Nanobody substitutions against a Cystobacterineae serine/threonine protein kinase

The target is a serine/threonine protein kinase from Cystobacterineae, possibly a single domain of it: MRIIKRSLLCLCGALLLTTSFGCPATGAGRVALRPDGTPGPEECPEEALKAMRYLRLSVGDSALATLDVNQTDTSPITLYDGPVESMLDEDLGPLESPTRLYGRVWTGGSQVVIRYYAAHPPGGDKVPICAVARLAKGQLKKLPGSKPGMAILEFSVAGVYTVNEFR

The starting nanobody, numbered sequentially like the target: QVQLVETGGGLVQPGGSLRLSCTASGFTVSSASMTWYRQAPGKQRELVAVIFAKTGKTNYTDSVRGRFTISRDNTKNMVYLQMNSLKPEDTAVYYCNVERYDSWGQGTQVTVSS

This is the structural model for those sequences.
Amino acid sequence: MRIIKRSLLCLCGALLLTTSFGCPATGAGRVALRPDGTPGPEECPEEALKAMRYLRLSVGDSALATLDVNQTDTSPITLYDGPVESMLDEDLGPLESPTRLYGRVWTGGSQVVIRYYAAHPPGGDKVPICAVARLAKGQLKKLPGSKPGMAILEFSVAGVYTVNEFR
Amino acid sequence: QVQLVETGGGLVQPGGSLRLSCTASGFTVSSASMTWYRQAPGKQRELVAVIFAKTGKTNYTDSVRGRFTISRDNTKNMVYLQMNSLKPEDTAVYYCNVERYDSWGQGTQVTVSS
Repeated sequence: MRIIKRSLLCLCGALLLTTSFGCPATGAGRVALRPDGTPGPEECPEEALKAMRYLRLSVGDSALATLDVNQTDTSPITLYDGPVESMLDEDLGPLESPTRLYGRVWTGGSQVVIRYYAAHPPGGDKVPICAVARLAKGQLKKLPGSKPGMAILEFSVAGVYTVNEFR
Repeated sequence: QVQLVETGGGLVQPGGSLRLSCTASGFTVSSASMTWYRQAPGKQRELVAVIFAKTGKTNYTDSVRGRFTISRDNTKNMVYLQMNSLKPEDTAVYYCNVERYDSWGQGTQVTVSS
């Protein structure tokens, strides 16, 4: 899709006639990339802020997580742009291990960026959250051999930190 | 209050060994994942080793795998980093960290030099 028009779209060329309201599925929530390929600012949705307050999940809560549930016990690992599923290795505030985290990976910058948008505790409902992955105060460093759209990381785990916005 | 204190750093020749210790207070070391980081002059802090709380599994950055071993002693509430076959590239300040409490020790200097 070349053009994601928020108002889209869809000036669907010839297809405008087709829709009552029903086309507005995509583009919403996409974040613009900075010139260096990293994602730009993104607000944490109010629904996620309310869920985190209800759960007593505080901004700055942190825990170690396995970055890719499909690459366990390996180092280095390879991450690709797009969706990622991580797994908590310890409790993140009230979210007990093993809670699955759903997020997206951006590999276009000098560091890998991972933003999480939902958590799924075992036996519970999926809840919206906002969190980021990083190592200590640093960002996720790419190893030599990384390519556009994919990044090699030396370590298969990272800290996951609850945030109230994505910067 | 969570506190971490690193000891055991020093000057050692290439190929030598050192054992770093991290004494924890304010929490039980088996209840949270414990990590060692290092920071060389002019570089960013990098993760070296982790021991996971629930499984006790360990993982290492590639540059130290097979040479360094992280372990813990729950009765003394301590975490260790055994460093063997040390290289000049291992020269750094080493920090013990517990991510869950965002807590760091003061660091201990390791210098590997002829």

All structures and binding outcomes here are computed predictions, not measurements.

Q: How would you characterise the impact of S33K+K57R on the bound state?

A: It is predicted to be greatly destabilised. In the starting binder, Ser33 of CDR1 rests against target Leu64 and hydrogen-bonds to target Glu90, while Lys57 of CDR2 forms a salt bridge with target Asp73. The candidate has no reliable pose, so its contacts are unknown and neither substitution can be singled out.

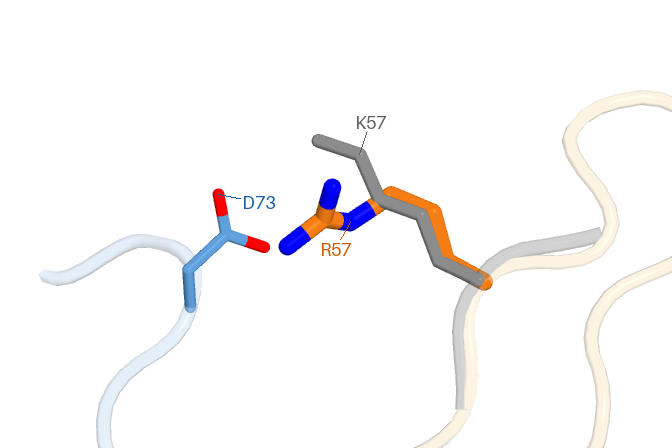
K57R overlaid on the earlier pose near target Asp73, with the old side chain gray, the new one orange and target residues blue. Each close-up shows one of several predicted models, with close polar atoms joined by dashes; only those that persist from model to model count as bonds in the text.

Q: What is the expected affinity change for A53R?

A: A decrease. The binder's Ala53, in CDR2, only grazes target Glu90. Arginine might seem a natural partner for that acid, but its bulk may not fit. With no dependable pose, the cause stays uncertain.

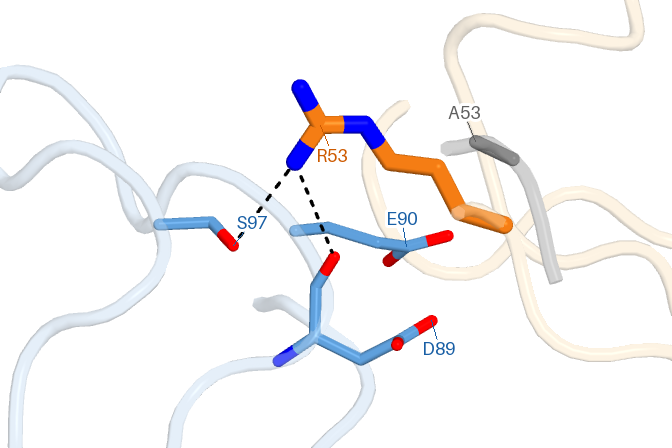
A53R beside target Asp89, Glu90 and Ser97.

Q: What's the predicted effect of S33W on binding?

A: Strongly negative. Tryptophan replaces the binder's small serine with a large ring system, and no convincing pose emerges. The space by target Leu64 and Glu90 is probably too tight.

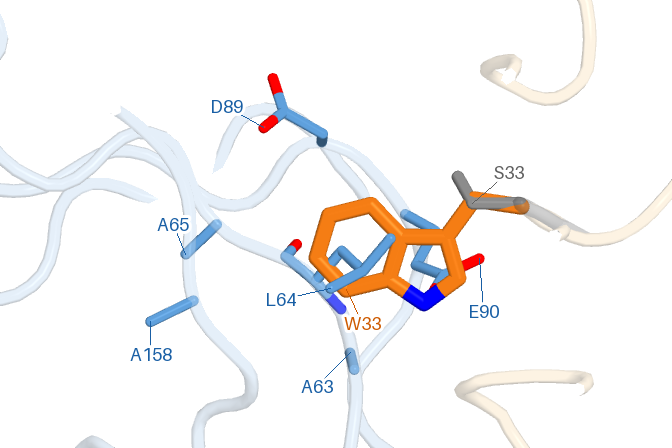
S33W overlaid on the earlier pose near target Leu64, Asp89 and Glu90.

Q: Tell me what F52N+E99D does to predicted affinity.

A: It lowers it. The binder's Phe52, in CDR2, lies against target Asp89 and Val157. Its Glu99, in CDR3, touches target Leu64 and Gly159, hydrogen-bonds to Tyr161 and makes a backbone hydrogen bond with Ser62. Both replacements are smaller and polar, which could cost packing, but the pose is too uncertain to tell.

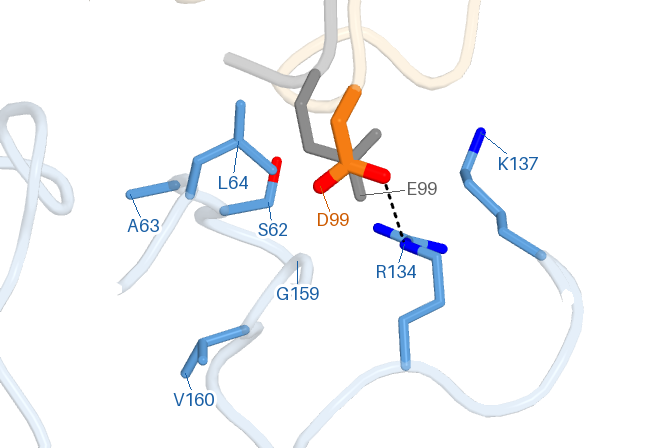
E99D near target Ser62, Leu64 and Gly159.

Q: Would you please tell me where N59Q+R100K stands relative to the starting design?

A: Ahead in predicted binding, and it becomes the working design. In CDR2, the binder's Gln59 keeps asparagine's contact with target Phe155 and hydrogen bond to Ser156, and also bonds to the Ser156 backbone, plausibly thanks to its extra length. In CDR3, Lys100 settles against target Glu90, which arginine only brushed. Binder Gln44 gains a hydrogen bond to target Lys141, while binder Val50 leaves Phe155. Either substitution could account for the gain.

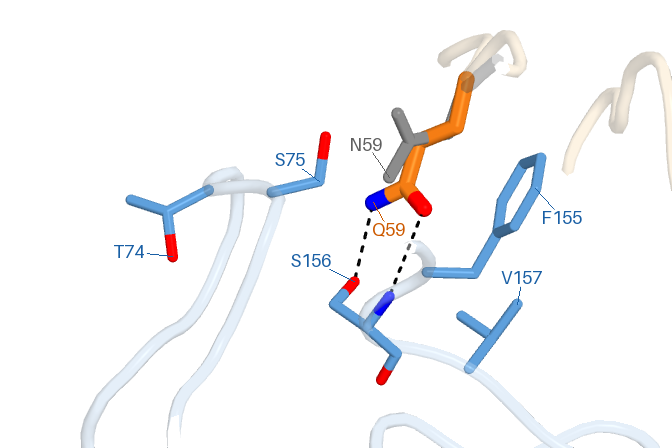
N59Q beside target Phe155, Ser156 and Val157.

Q: If the binder carried S33I+Y101D, would its binding get stronger?

A: No, it is predicted to weaken. Binder Ile33 loses serine's hold on target Leu64 and Glu90. In CDR3, Asp101 makes a backbone hydrogen bond with target Lys137, where tyrosine had no lasting contact, but the Gln44 bond to target Lys141 disappears. The losses seem to outweigh the addition.

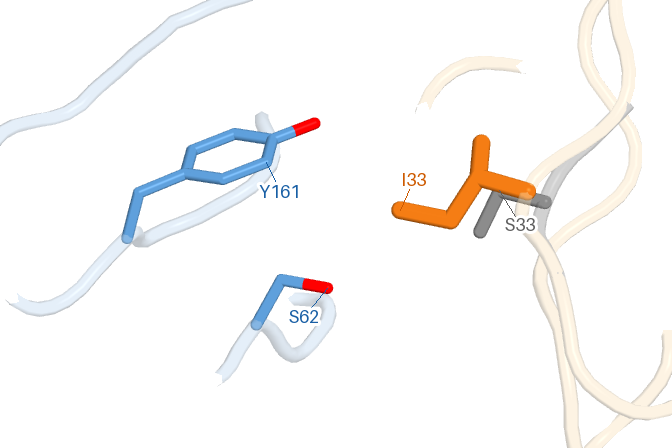
S33I with target Ser62 and Tyr161, the old binder overlaid on the new pose.

Q: How does E99I affect the bound state?

A: It is predicted to be greatly stabilised, and E99I joins the working design. Binder Ile99 gives up the hydrogen bond to target Tyr161 but keeps the backbone bond with Ser62, and nestles against Ser62, Ala63 and Gly159. Framework Tyr37 of the binder also gains a hydrogen bond to the target's Ala136 backbone. A compact hydrophobic side chain probably suits this largely nonpolar strand surface better than a charge, which is costly to bury.

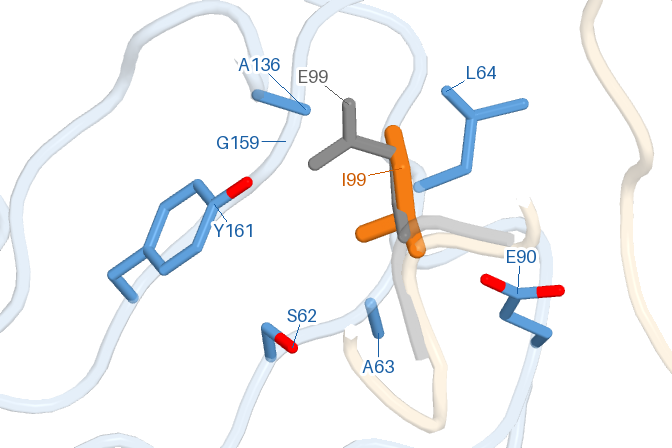
E99I among target Ser62, Ala63, Leu64, Gly159 and Tyr161.

Q: What affinity change is expected for I99F?

A: A large decrease. Binder Phe99 retains isoleucine's contacts and reaches target Leu64 and Ala136 too, so lost contacts do not explain the result. The rigid ring may simply fit poorly: touching more of the target need not mean fitting it better.

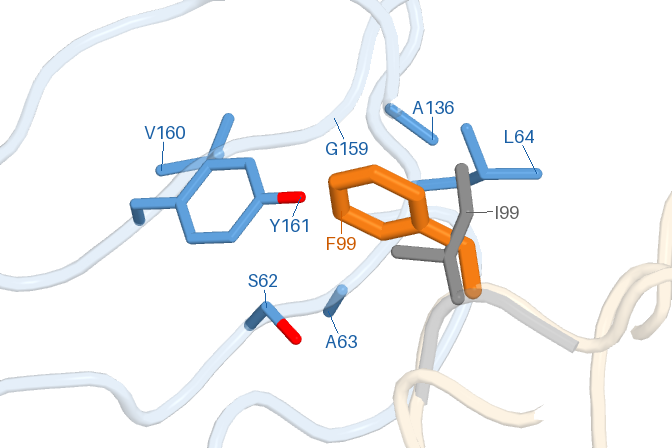
I99F among target Ser62, Ala63, Leu64, Ala136 and Gly159.

Q: In a word or two, what's the modelled effect of A32S+I99P on binding?

A: Sharply negative. Binder residue 32, in CDR1, skims target Glu90 as either alanine or serine. Pro99 keeps the backbone bond with target Ser62 but trades isoleucine's packing for contact with Leu64, and binder Ser33 loses a hydrogen bond to Glu90. Proline's constrained ring may cover the strand poorly, though its effect is not isolated.

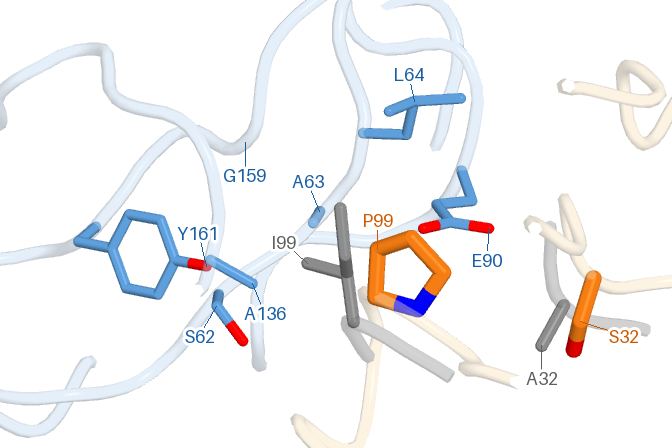
I99P and A32S near target Ser62, Leu64 and Glu90.

Q: Tell me what S33D is expected to do to affinity.

A: It lowers it. Binder Asp33 still touches target Leu64 and keeps the backbone bond with Glu90, but serine's other hydrogen bond to Glu90 is gone. A negative charge now sits close to target Asp89 and Glu90, making repulsion a likely cause.

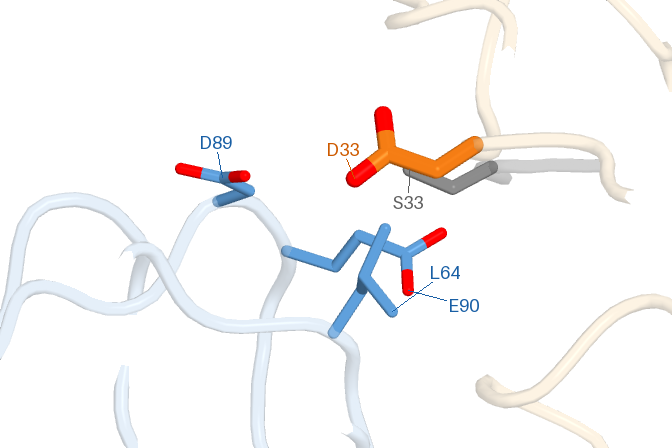
S33D beside target Leu64, Asp89 and Glu90.

Q: Where does V50T+N97R stand relative to the working design, please?

A: Far behind in predicted binding. The binder's Val50, in CDR2, contacts target Phe155 in the working design, whereas the more polar threonine merely grazes Leu64. In CDR3, Arg97 hydrogen-bonds to target Tyr161, where asparagine only brushed Ala136, but binder Tyr37 loses its bond to the Ala136 backbone. Either loss could matter.

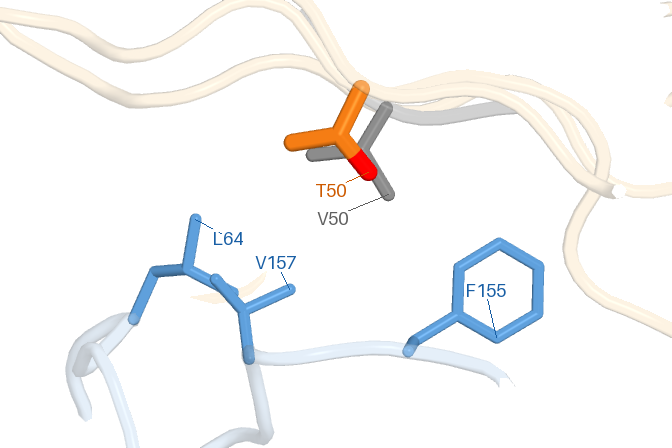
V50T near target Leu64, Phe155 and Val157.

Q: With F52W+I99F, would the binder hold the target more tightly?

A: No, it is predicted to bind much more weakly. Binder Trp52 keeps target Asp89 and Val157 but loses Leu64, while Phe99 shifts its packing from Ser62, Ala63 and Gly159 to Leu64 and Ala136. I99F is already very unfavourable alone, so this says little about tryptophan.

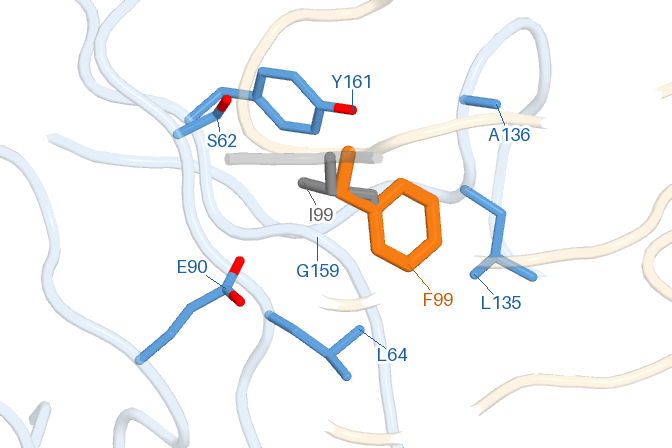
I99F near target Ser62, Leu64 and Ala136.

Q: How would you characterise the impact of Q59Y on the bound state?

A: It is strongly destabilised in the prediction. Binder Tyr59 lies against target Ser156 and Val157, without glutamine's hydrogen bonds to Ser156 or its contact with Phe155. Binder Tyr37 also loses its bond to target Ala136. This site appears to favour a flexible amide that can both donate and accept hydrogen bonds.

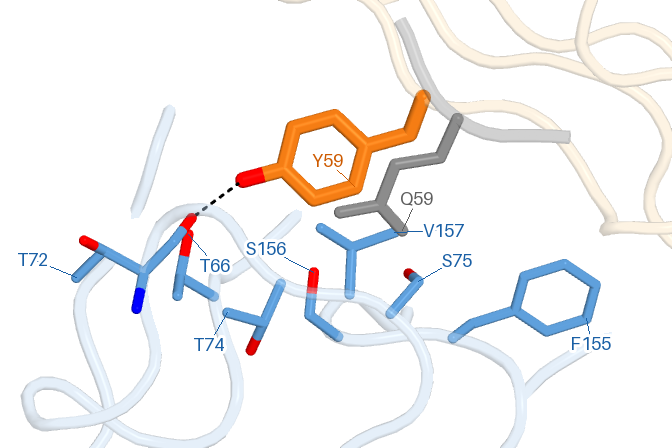
Q59Y beside target Phe155, Ser156 and Val157.

Q: What is the expected affinity change for F52V+K100D?

A: A steep decrease. Binder Val52 retains target Leu64 but no longer reaches Asp89 or Val157. Asp100 leaves the acidic Glu90 and Asp91, which lysine lightly touched, to rest on target Ser62 and Tyr161, making a backbone bond with the latter. Binder Lys54 gains a salt bridge to target Asp91, but Ile99 loses Ala63 and its Ser62 backbone bond, and framework Trp104 loses Ala136. The reversed charge may displace CDR3, though valine could contribute.

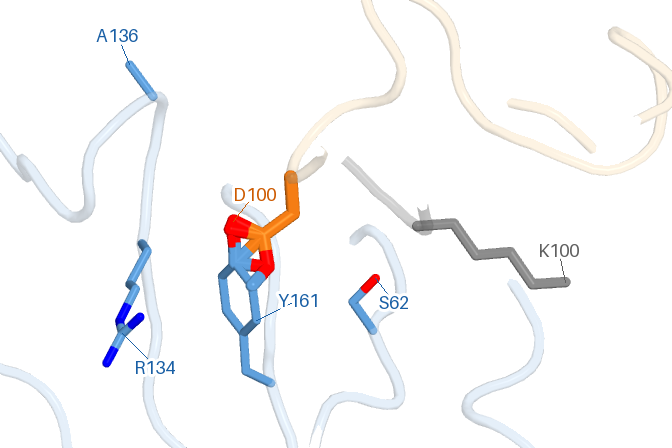
K100D near target Ser62 and Tyr161, the old binder overlaid on the new pose.

Q: Briefly, what's the predicted effect of F52L+K54Y on binding?

A: Positive, and both substitutions enter the working design. Binder Leu52 keeps target Asp89 but lets go of Leu64 and Val157. Also in CDR2, Tyr54 gives up lysine's hydrogen bond to target Ser97 and just brushes Asp89. Binder Gln59 now touches target Val157, while Ser33 loses a hydrogen bond to Glu90. These contacts do not readily explain the gain, and neither substitution can be credited alone.

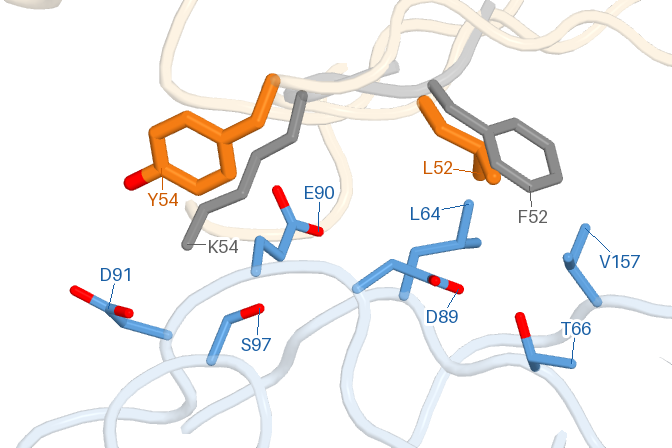
F52L and K54Y near target Leu64, Asp89, Ser97 and Val157.

Q: Tell me what S33Y+L52F does to modelled affinity.

A: It lowers it sharply. Binder Tyr33 presses against target Leu64, Asp89 and Glu90 but loses the backbone bond with Glu90, and Phe52 touches Val157 in place of Asp89. Binder Gln59 picks up target Ser75, but both it and Val50 leave Val157, and framework Arg45 leaves target Lys137. Crowding at position 33 would fit the S33W result, though the restored phenylalanine may share responsibility.

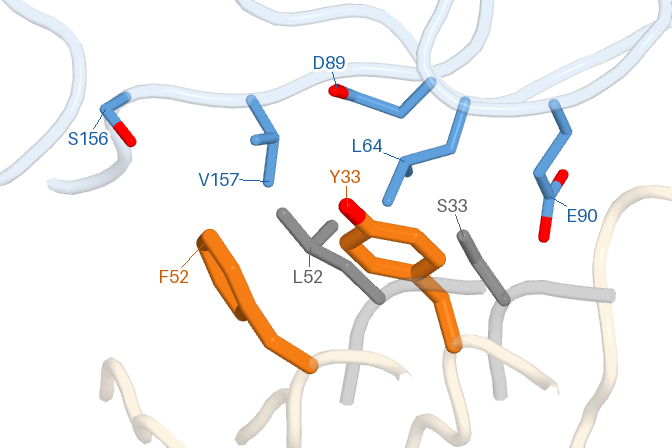
S33Y and L52F among target Leu64, Asp89, Glu90 and Val157.

The best design overall carries F52L+K54Y+N59Q+E99I+R100K, with a confidently modelled interface and far better predicted binding than the start: QVQLVETGGGLVQPGGSLRLSCTASGFTVSSASMTWYRQAPGKQRELVAVILAYTGKTQYTDSVRGRFTISRDNTKNMVYLQMNSLKPEDTAVYYCNVIKYDSWGQGTQVTVSS

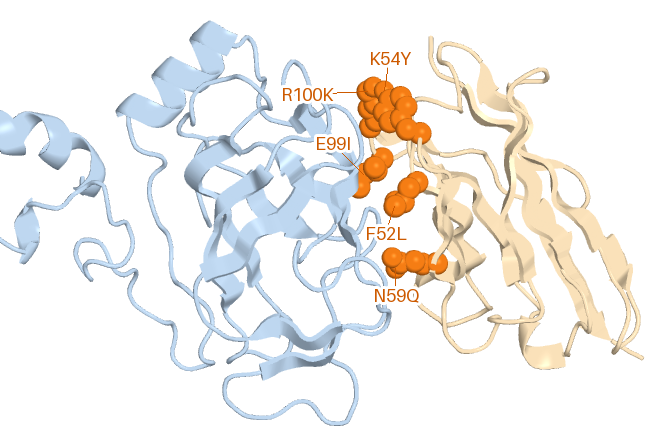
The whole final complex, with the target pale blue, the binder pale orange and side chains that differ from the start as orange spheres.

Q: What does this target want from a binder?

A: The predictions favour a compact hydrophobic side chain, isoleucine, at binder position 99, backbone-bonded to target Ser62 and covering Ala63, Leu64, Gly159 and Tyr161. They favour small, neutral serine at 33, by target Leu64 and Glu90, and glutamine at 59 to hydrogen-bond with target Ser156. Leu52 with Tyr54, and Lys100 alongside Gln59, are supported only as pairs.

Around these, binder Leu47 and Val50 cover target Phe155, Tyr37 and Trp104 hold Ala136 and Lys137, Lys57 pairs with Asp73, and Thr61 and Asp62 bond to Glu154, though none is tested alone. The predictions argue against bulk or negative charge at binder position 33, arginine at 53, tyrosine at 59 and phenylalanine at 99, even where the larger side chain touches more of the target.